User: The target is a DUF4286 domain-containing protein from Bacteroidota: MIIYNVTTKITNNIHDRWLQWIKEEHIPEVMDTGLFHDFRMCRLLEQDDKEGPTYVIQYYTDTLENYHTYLQEHAPELRQKSYEQFGNQFVAFRTVMQVV

The starting nanobody is: QVQLVESGGALVQPGGSLRLSCAASGFAVSDASMRWYRQAPGKEREWVAGITGTYGYKSYEDSVKGRFTISRDDARNTVYLQMNSLKPEDTAVYYCAKRDNGSSSHDGDYWGQGTQVTVSS

This is the structural model for those sequences.
């Protein structure tokens, strides 16, 4: 099993609007690619949250090929939509992991 | 032209059930991101549930999870909201919407006229 892991630090001034948007729009659009079969969203604890919190969204899929298809066919458009909504007001760090 | 017509709103008792319908024309519901919103008196319109076009992924606002179910019938070009275990707090005008490409803005959305749901003991 493959996990596409997105760690995102959000500034305080966009936090509420970003939370609404991520749940209503972004996560459903990622899931609607058909390439991931589940997700989990968590807030990181024990972080320096003075400038804003950090969230982790994990998308689960069966093959690395599905992740590469997502990167090639869907990620550019979805990342552009994020930028149009929020500009540089969040920072995302992305990793891909295999369950061992 | 895109048209959305909601129906099925009624007066119901707490704990009751209701099924709302949104008949669409001018586009196929299977090609669009379709949503239910509600607006209670004196409050802002709030998102309730959504269904995506391609794979039909369903999403819900936290307070309605487990009680409400969004669905669609592609042959009838209609979106439904099954509402179970209704509470007085669910009292609102319910609107069906066709989303304009997943923006956080509603400026390009199409809306129905709304249907009134009243939950009263």
């Amino acid at each position: 099993m493959i996990i596409y892991n997105v760690t995102t630090k959000i500034t305080n001034n966009i936090h509420d609007r970003w939370l609404q948007w991520i749940k209503e729009e972004h996560i459903p659009e990622v899931m609607d690619t058909g390439l991931f079969h589940d997700f989990r969203m968590c807030r990181l604890l024990e972080q320096d949250d003075k400038e804003g919190p950090t969230y982790v969204i994990q998308y689960y899929t069966d093959t690395l090929e599905n992740y590469h298809t997502y990167l090639q066919e869907h990620a550019p458009e979805l990342r552009q939509k994020s930028y149009e909504q929020f500009g540089n007001q969040f920072v995302a760090f992305r990793t891909v992991m295999q369950v061992v | 032209q895109v048209q959305l017509v909601e129906s099925g709103g009624a007066l119901v008792q707490p704990g009751g059930s209701l099924r709302l319908s949104c008949a669409a024309s001018g586009f196929a519901v299977s090609d669009a991101s379709m949503r239910w919103y509600r607006q209670a008196p004196g409050k802002e319109r709030e998102w309730v549930a959504g269904i995506t076009g391609t794979y039909g992924y369903k999403s819900y606002e936290d307070s309605v999870k487990g009680r409400f179910t969004i669905s669609r019938d592609d042959a009838r070009n209609t979106v439904y909201l099954q509402m179970n275990s209704l509470k007085p707090e669910d009292t609102a005008v319910y609107y069906c919407a066709k989303r304009d490409n997943g923006s956080s803005s509603h400026d390009g959305d199409y809306w129905g006229q709304g249907t009134q749901v009243t939950v009263s003991s």

How does it sit on the target?

Model: It has no reliably predicted binding position. All structures and binding effects here come from computation rather than measurement. Numbering runs sequentially along each chain, not by an antibody scheme, and every mutation is in the nanobody.

User: What's the verdict on p.Asn101Leu?

Model: Unfavourable, with weaker predicted binding. This CDR3 position trades an amide for a hydrophobic side chain, but neither version docks convincingly, so contacts cannot explain the drop.

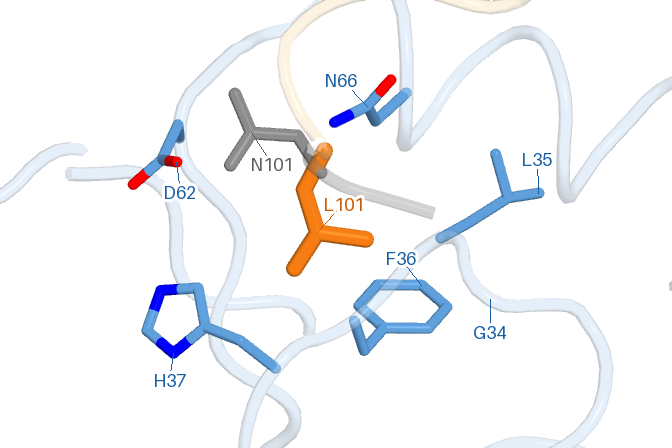
The p.Asn101Leu site, with the old binder overlaid on the new pose, shows the old side chain in gray, the new in orange and target residues including Phe36 and His37 in blue. These views use one predicted model apiece and draw its polar contacts as dashes; the text counts only contacts that most of the models share.

User: Is p.Gly102Tyr + p.Ser104Pro a gain or a loss?

Model: Seemingly a loss, as modelled. Both mutations could restrict how CDR3 bends, though the placement remains too uncertain to tell.

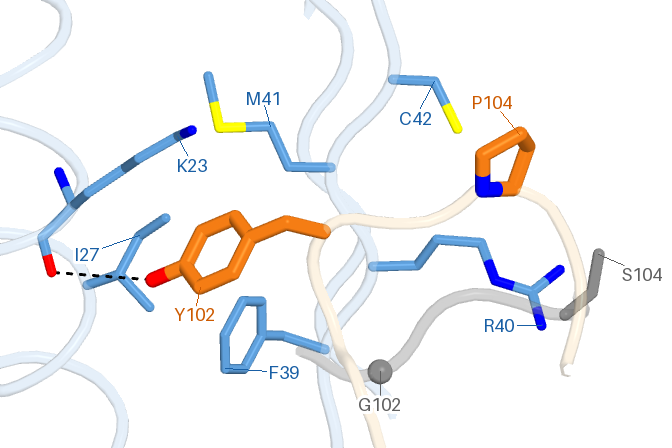
The p.Gly102Tyr + p.Ser104Pro sites are overlaid in the new pose near target Lys23, Phe39 and Arg40.

User: Does p.Tyr57Leu + p.Gly102Pro undermine the starting design?

Model: Yes, predicted binding weakens. CDR2 loses an aromatic ring and CDR3 a flexible glycine, with no dependable pose to show which matters.

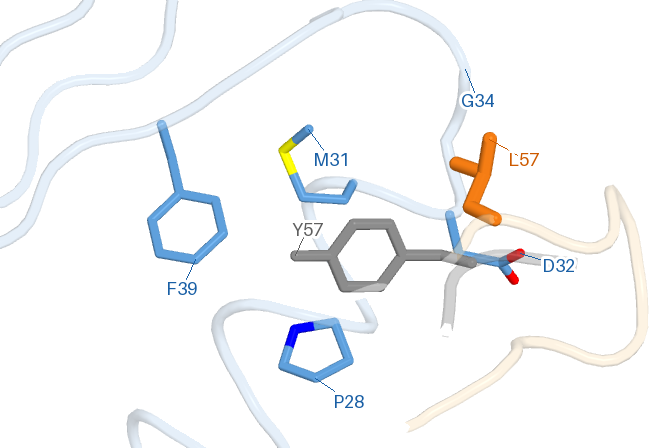
The p.Tyr57Leu site appears with target Pro28, Met31 and Phe39.

User: What happens to binding with p.Arg35Gly + p.Asn101Gly?

Model: It is predicted to stay about level. Gly35 in CDR1 makes no consistent contact, while Gly101 only grazes target Met1, His37 and Asp38.

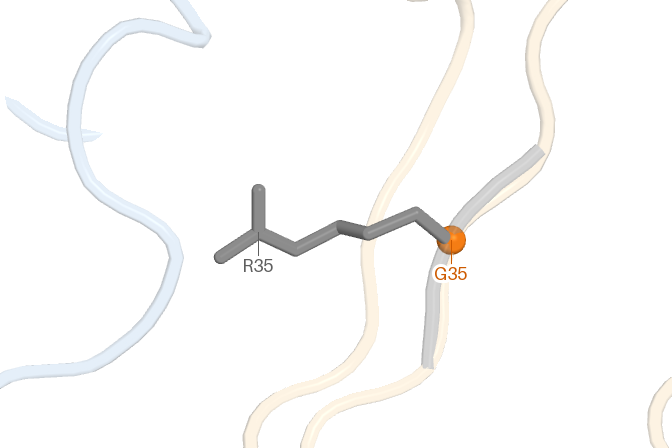
The p.Arg35Gly site is overlaid in the new pose.

User: What's the verdict on p.Gly53Ser + p.Asn101Leu?

Model: Neutral, with computed binding about unchanged. A small polar side chain in CDR2 plus the CDR3 leucine leaves docking unresolved. The start remains the current lead.

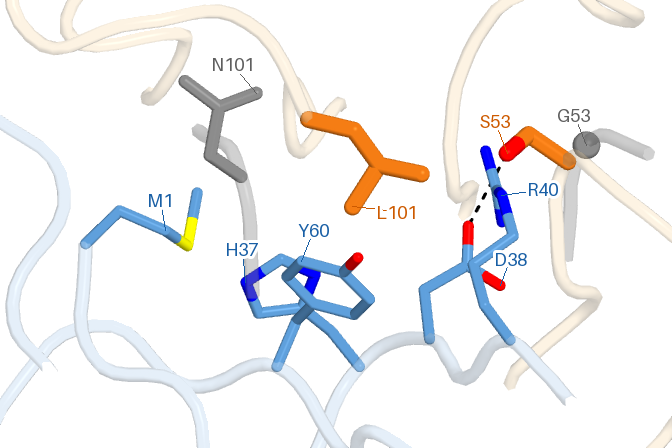
The p.Gly53Ser + p.Asn101Leu sites are overlaid in the new pose near target His37, Asp38 and Arg40.

User: Would you call p.Tyr57Phe a gain or a loss?

Model: A predicted gain. The nanobody now adopts a defined pose, with Phe57 in CDR2 resting against target Pro28, Met31 and Phe39. That hydrophobic patch probably suits a ring without tyrosine's hydroxyl, which is costly to bury unpaired. This mutant becomes the current lead.

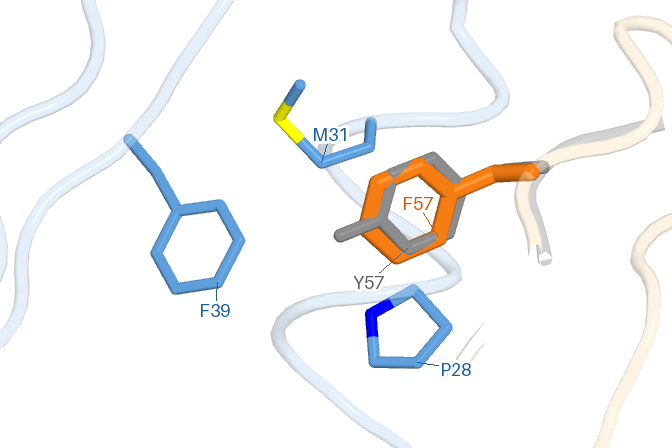
The p.Tyr57Phe site appears with target Pro28, Met31 and Phe39.

User: Does p.Thr52Lys + p.Phe57Tyr undermine what the current lead does well?

Model: Yes, severely, in the prediction. Thr52 in CDR2 lies against target Pro28 and Asp32 and hydrogen-bonds to the latter. With a long lysine there and the hydroxyl back at 57, the pose becomes uncertain. Either mutation could contribute.

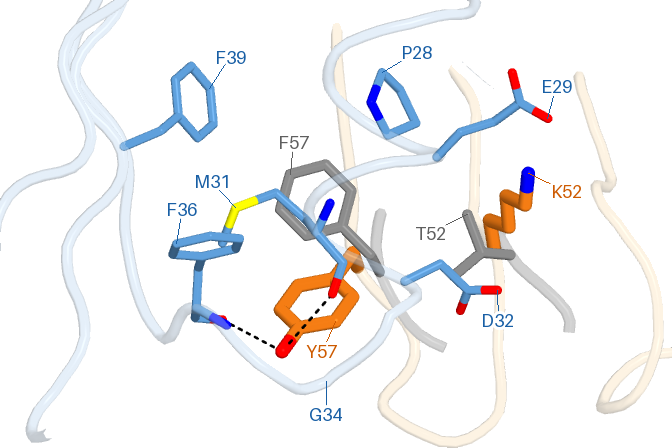
The p.Thr52Lys + p.Phe57Tyr sites appear with target Pro28, Met31, Asp32 and Phe39.

User: What happens with p.Arg35Leu?

Model: Modelled binding likely stays put. Arg35 forms salt bridges with target Glu24 and Glu25, whereas Leu35 meets target His37 in a different pose. The tie therefore doesn't show that leucine suits the acidic site. The current lead keeps Arg35.

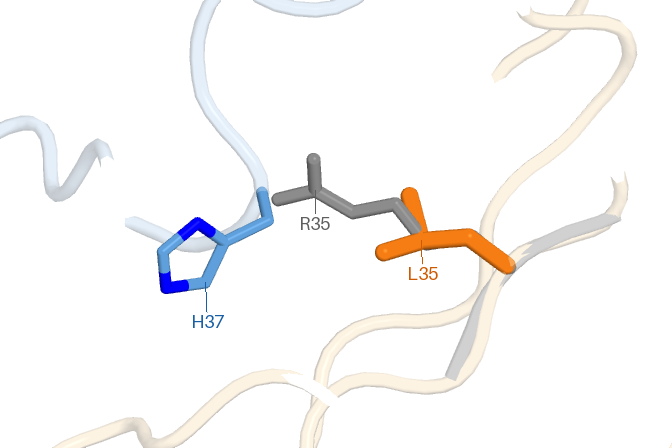
The p.Arg35Leu site is overlaid in the new pose beside target His37.

User: And the verdict on p.Thr52Arg + p.Gly53Tyr?

Model: Unfavourable, with far weaker predicted binding. Thr52 bonds to target Asp32 and Gly53 just brushes it. Two bulky replacements may crowd that spot, and no clear pose remains.

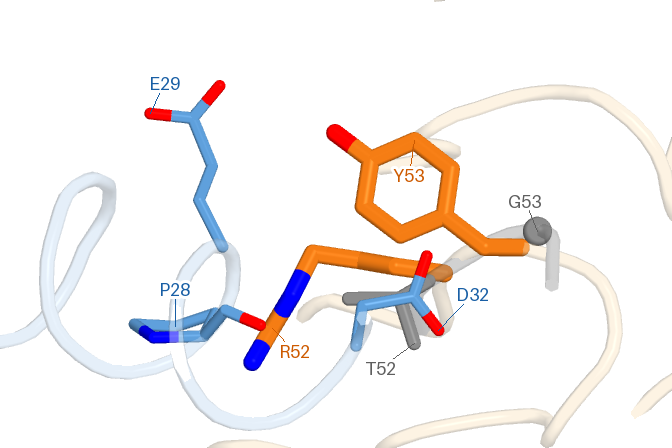
The p.Thr52Arg + p.Gly53Tyr mutant is laid onto the earlier pose near target Pro28, Glu29 and Asp32.

User: Is p.Gly53Arg a gain or a loss, in your view?

Model: Seemingly a large gain, as computed. Like glycine, Arg53 only skims target Asp32, and framework Tyr37 loses its packing against target Glu24, so the contacts don't explain it. Longer-range attraction to this acidic surface is one possibility. Arg53 joins Phe57 in the current lead.

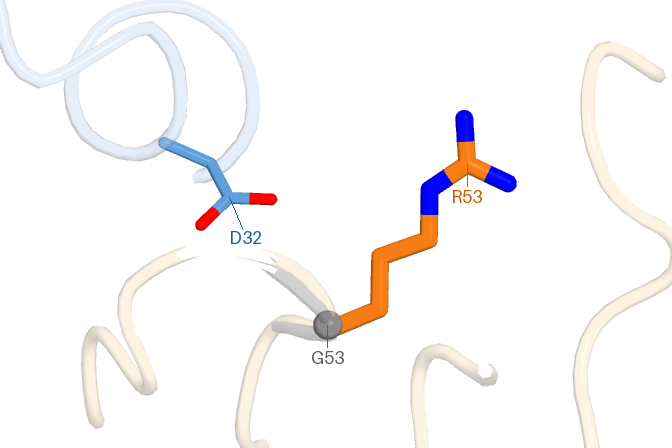
The p.Gly53Arg site appears beside target Asp32.

User: Does p.Phe57Tyr + p.His106Arg undermine the current lead?

Model: Yes, expected binding falls. Tyr57 keeps target Pro28 and Met31 but loses Phe39, and framework Trp47 comes off target Lys23. In CDR3, position 106 shifts its faint contacts from target Glu24 and Glu25 to Gln20 and Glu24. The lost packing is a plausible cause.

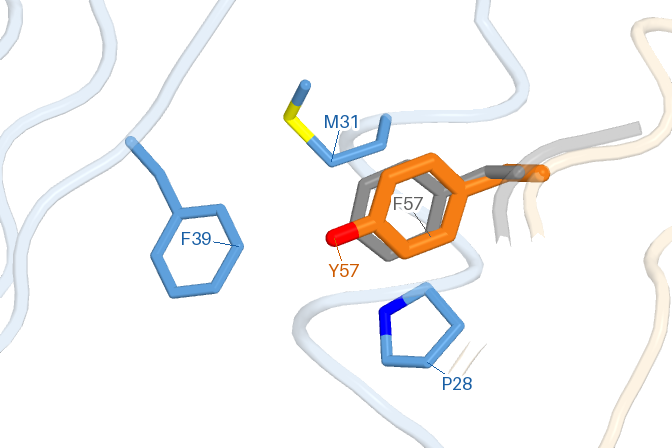
The p.Phe57Tyr site appears with target Pro28, Met31 and Phe39.

User: What happens to binding with p.Arg99Ser?

Model: It is predicted to drop sharply. Arg99 in CDR3 forms a salt bridge with target Glu25, while the short, uncharged serine finds no stable partner. That charge pair appears important.

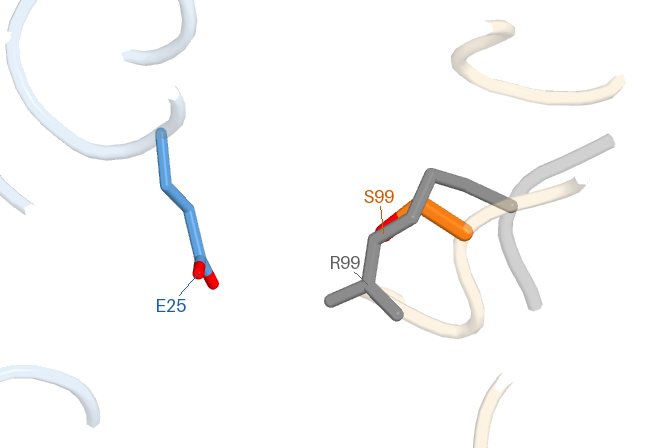
The p.Arg99Ser site appears beside target Glu25.

User: What's the verdict on p.Arg35Leu + p.Thr52Arg?

Model: Strongly unfavourable for modelled binding. The mutant gives up both the arginine that pairs with target Glu24 and Glu25 and the threonine that bonds to target Asp32, and it no longer docks reliably.

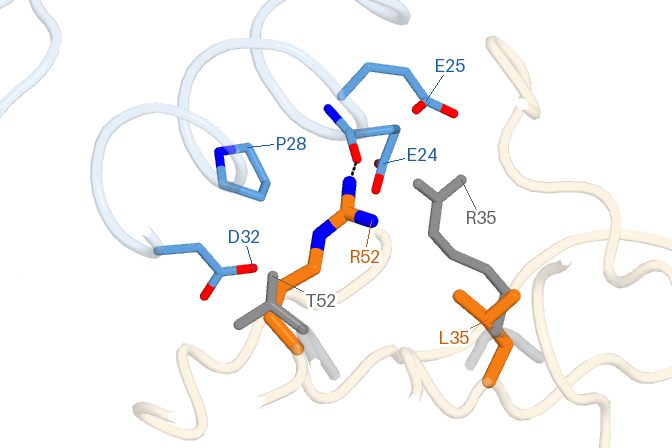
The p.Arg35Leu + p.Thr52Arg sites appear with target Glu24, Glu25, Pro28 and Asp32.

User: Is p.Thr52Val a gain or a loss?

Model: A large predicted loss, with no settled pose. Valine is close to threonine in shape but has a methyl in place of the hydroxyl. This suggests that filling the space beside target Pro28 is insufficient without the hydrogen bond to target Asp32.

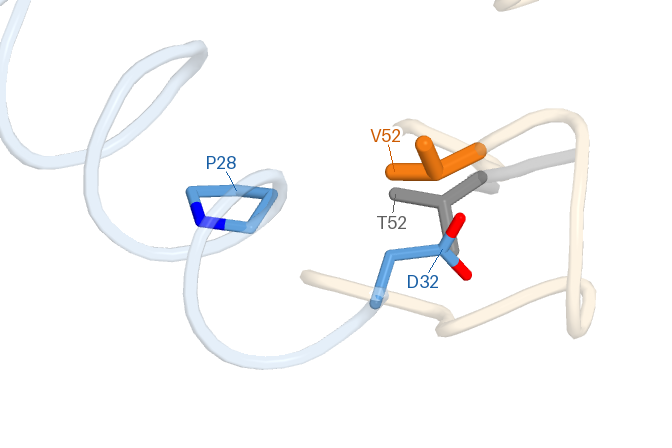
The p.Thr52Val site appears with target Pro28 and Asp32.

User: Does p.Phe57Tyr + p.Asn101Leu set the current lead back?

Model: Yes, computed binding weakens. Where Asn101 has no lasting contact, Leu101 makes a backbone hydrogen bond to target Lys81, and nanobody Tyr37 regains packing against target Glu24. However, Tyr57 again loses target Phe39, which may outweigh those additions.

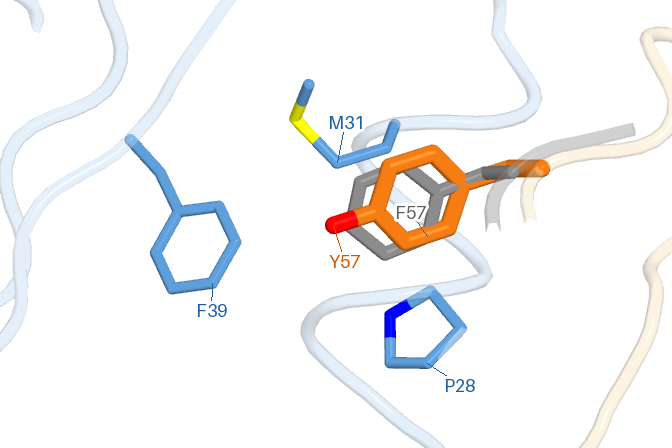
The p.Phe57Tyr site is shown against target Pro28, Met31 and Phe39.

User: What happens with p.Thr54Asn + p.Ser104Asn?

Model: Predicted binding goes up. Asn54 in CDR2 keeps threonine's backbone and side-chain hydrogen bonds to target Asp32 and adds packing there. In CDR3, Ser104 lies against target Gln85 with a backbone hydrogen bond. Asn104 instead nestles against target Lys81 and hydrogen-bonds to its backbone and to target Glu84. The longer amides may reach these polar partners better, though neither mutation can be credited alone. Both enter the current lead.

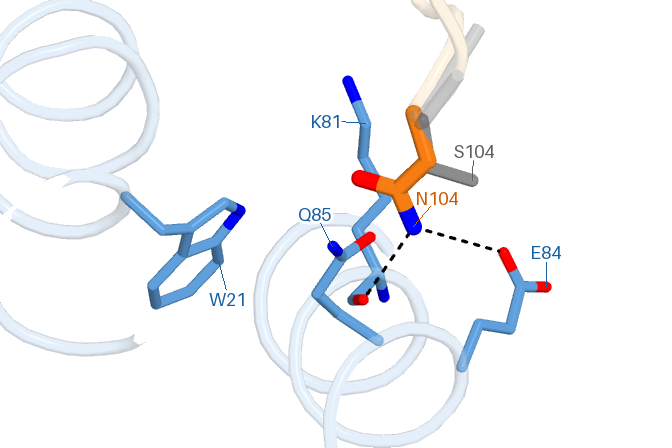
The p.Ser104Asn site appears with target Trp21, Lys81, Glu84 and Gln85.

User: What's the verdict on p.Gly102Lys?

Model: Neutral, with little change in expected binding. Lys102 loses glycine's backbone hydrogen bond to target Lys81, and nanobody Asn104 lets go of target Glu84. Nanobody Asn101 picks up a backbone bond to that same target lysine, perhaps compensating. Gly102 stays.

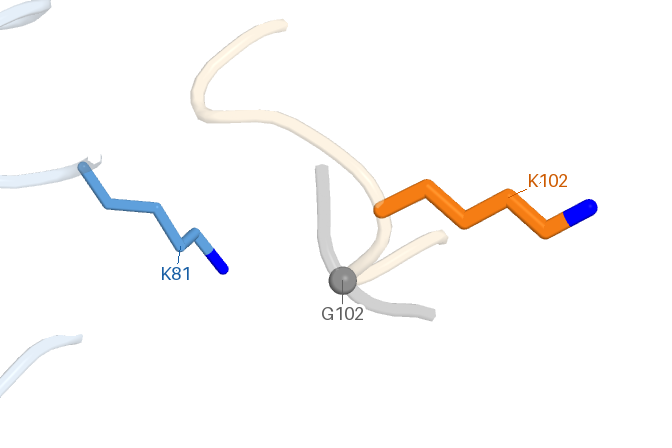
The p.Gly102Lys site appears beside target Lys81.

User: Would you call p.Arg53Lys + p.Ser59Asp a gain or a loss?

Model: A large loss, as modelled. Both positions keep their marginal contacts, 53 with target Asp32 and 59 with target Lys23 and Pro28. Elsewhere in the nanobody, Arg35 trades its salt bridge with target Glu24 for a bond to that residue's backbone, Tyr37 loses its hydrogen bond to the same glutamate, and Trp47 leaves target Lys23. Added negative charge near an acidic surface may be responsible, but so may the lysine.

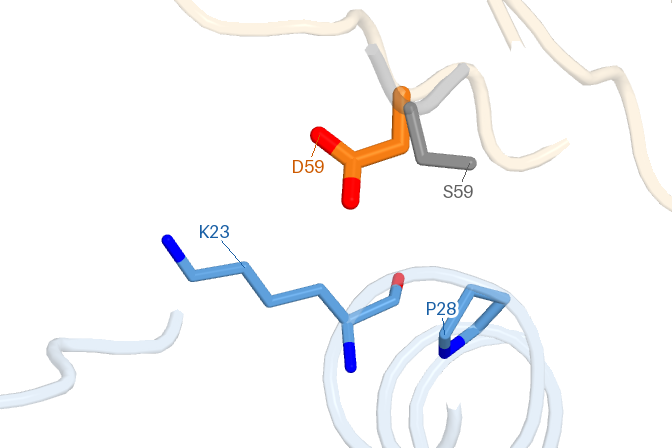
The p.Ser59Asp site appears with target Lys23 and Pro28.

User: Does p.Arg53Asn undermine the current lead?

Model: Yes, predicted binding falls steeply. Either residue only grazes target Asp32, so direct contacts offer no explanation, although the result fits a role for arginine's positive charge.

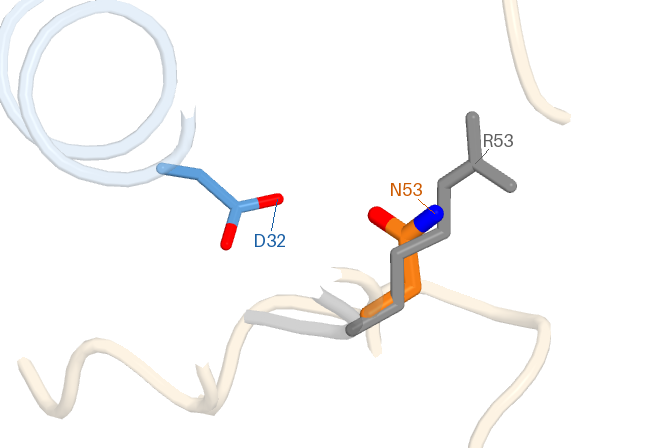
The p.Arg53Asn site appears beside target Asp32.

User: Which design comes out best overall?

Model: The one carrying p.Gly53Arg + p.Thr54Asn + p.Tyr57Phe + p.Ser104Asn: QVQLVESGGALVQPGGSLRLSCAASGFAVSDASMRWYRQAPGKEREWVAGITRNYGFKSYEDSVKGRFTISRDDARNTVYLQMNSLKPEDTAVYYCAKRDNGSNSHDGDYWGQGTQVTVSS

Its predicted binding is far better than the start's, with a confidently modelled interface lying mostly on the target's helices.

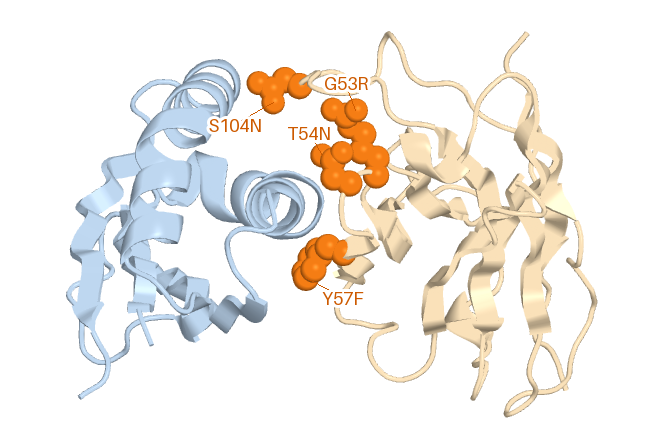
The whole complex shows the target in pale blue, the nanobody in pale orange and the side chains that differ from the start as orange spheres.

User: What does this target want from a binder?

Model: The predictions favour a hydrophobic ring supported by positive charges and hydrogen-bond donors. Nanobody Phe57 covers target Pro28, Met31 and Phe39, while nanobody Thr52, Asn54 and the Tyr55 backbone hydrogen-bond to target Asp32. Arginine is strongly favoured at 53, despite scant contact, and at 99, opposite target Glu25. Nanobody Arg35 pairs with target Glu24 and Glu25, though leucine ties with it in another pose.

From the framework, Tyr37, Trp47 and Asp62 engage target Lys23 and Glu24 between them. In CDR3, Gly102 and Asn104 hold target Lys81, with the asparagine also reaching target Glu84.

The predictions argue against tyrosine at 57, losing the threonine at 52 even to valine, and replacing Arg53 or Arg99 with a short neutral side chain. Lysine at 53 combined with aspartate at 59 is also disfavoured.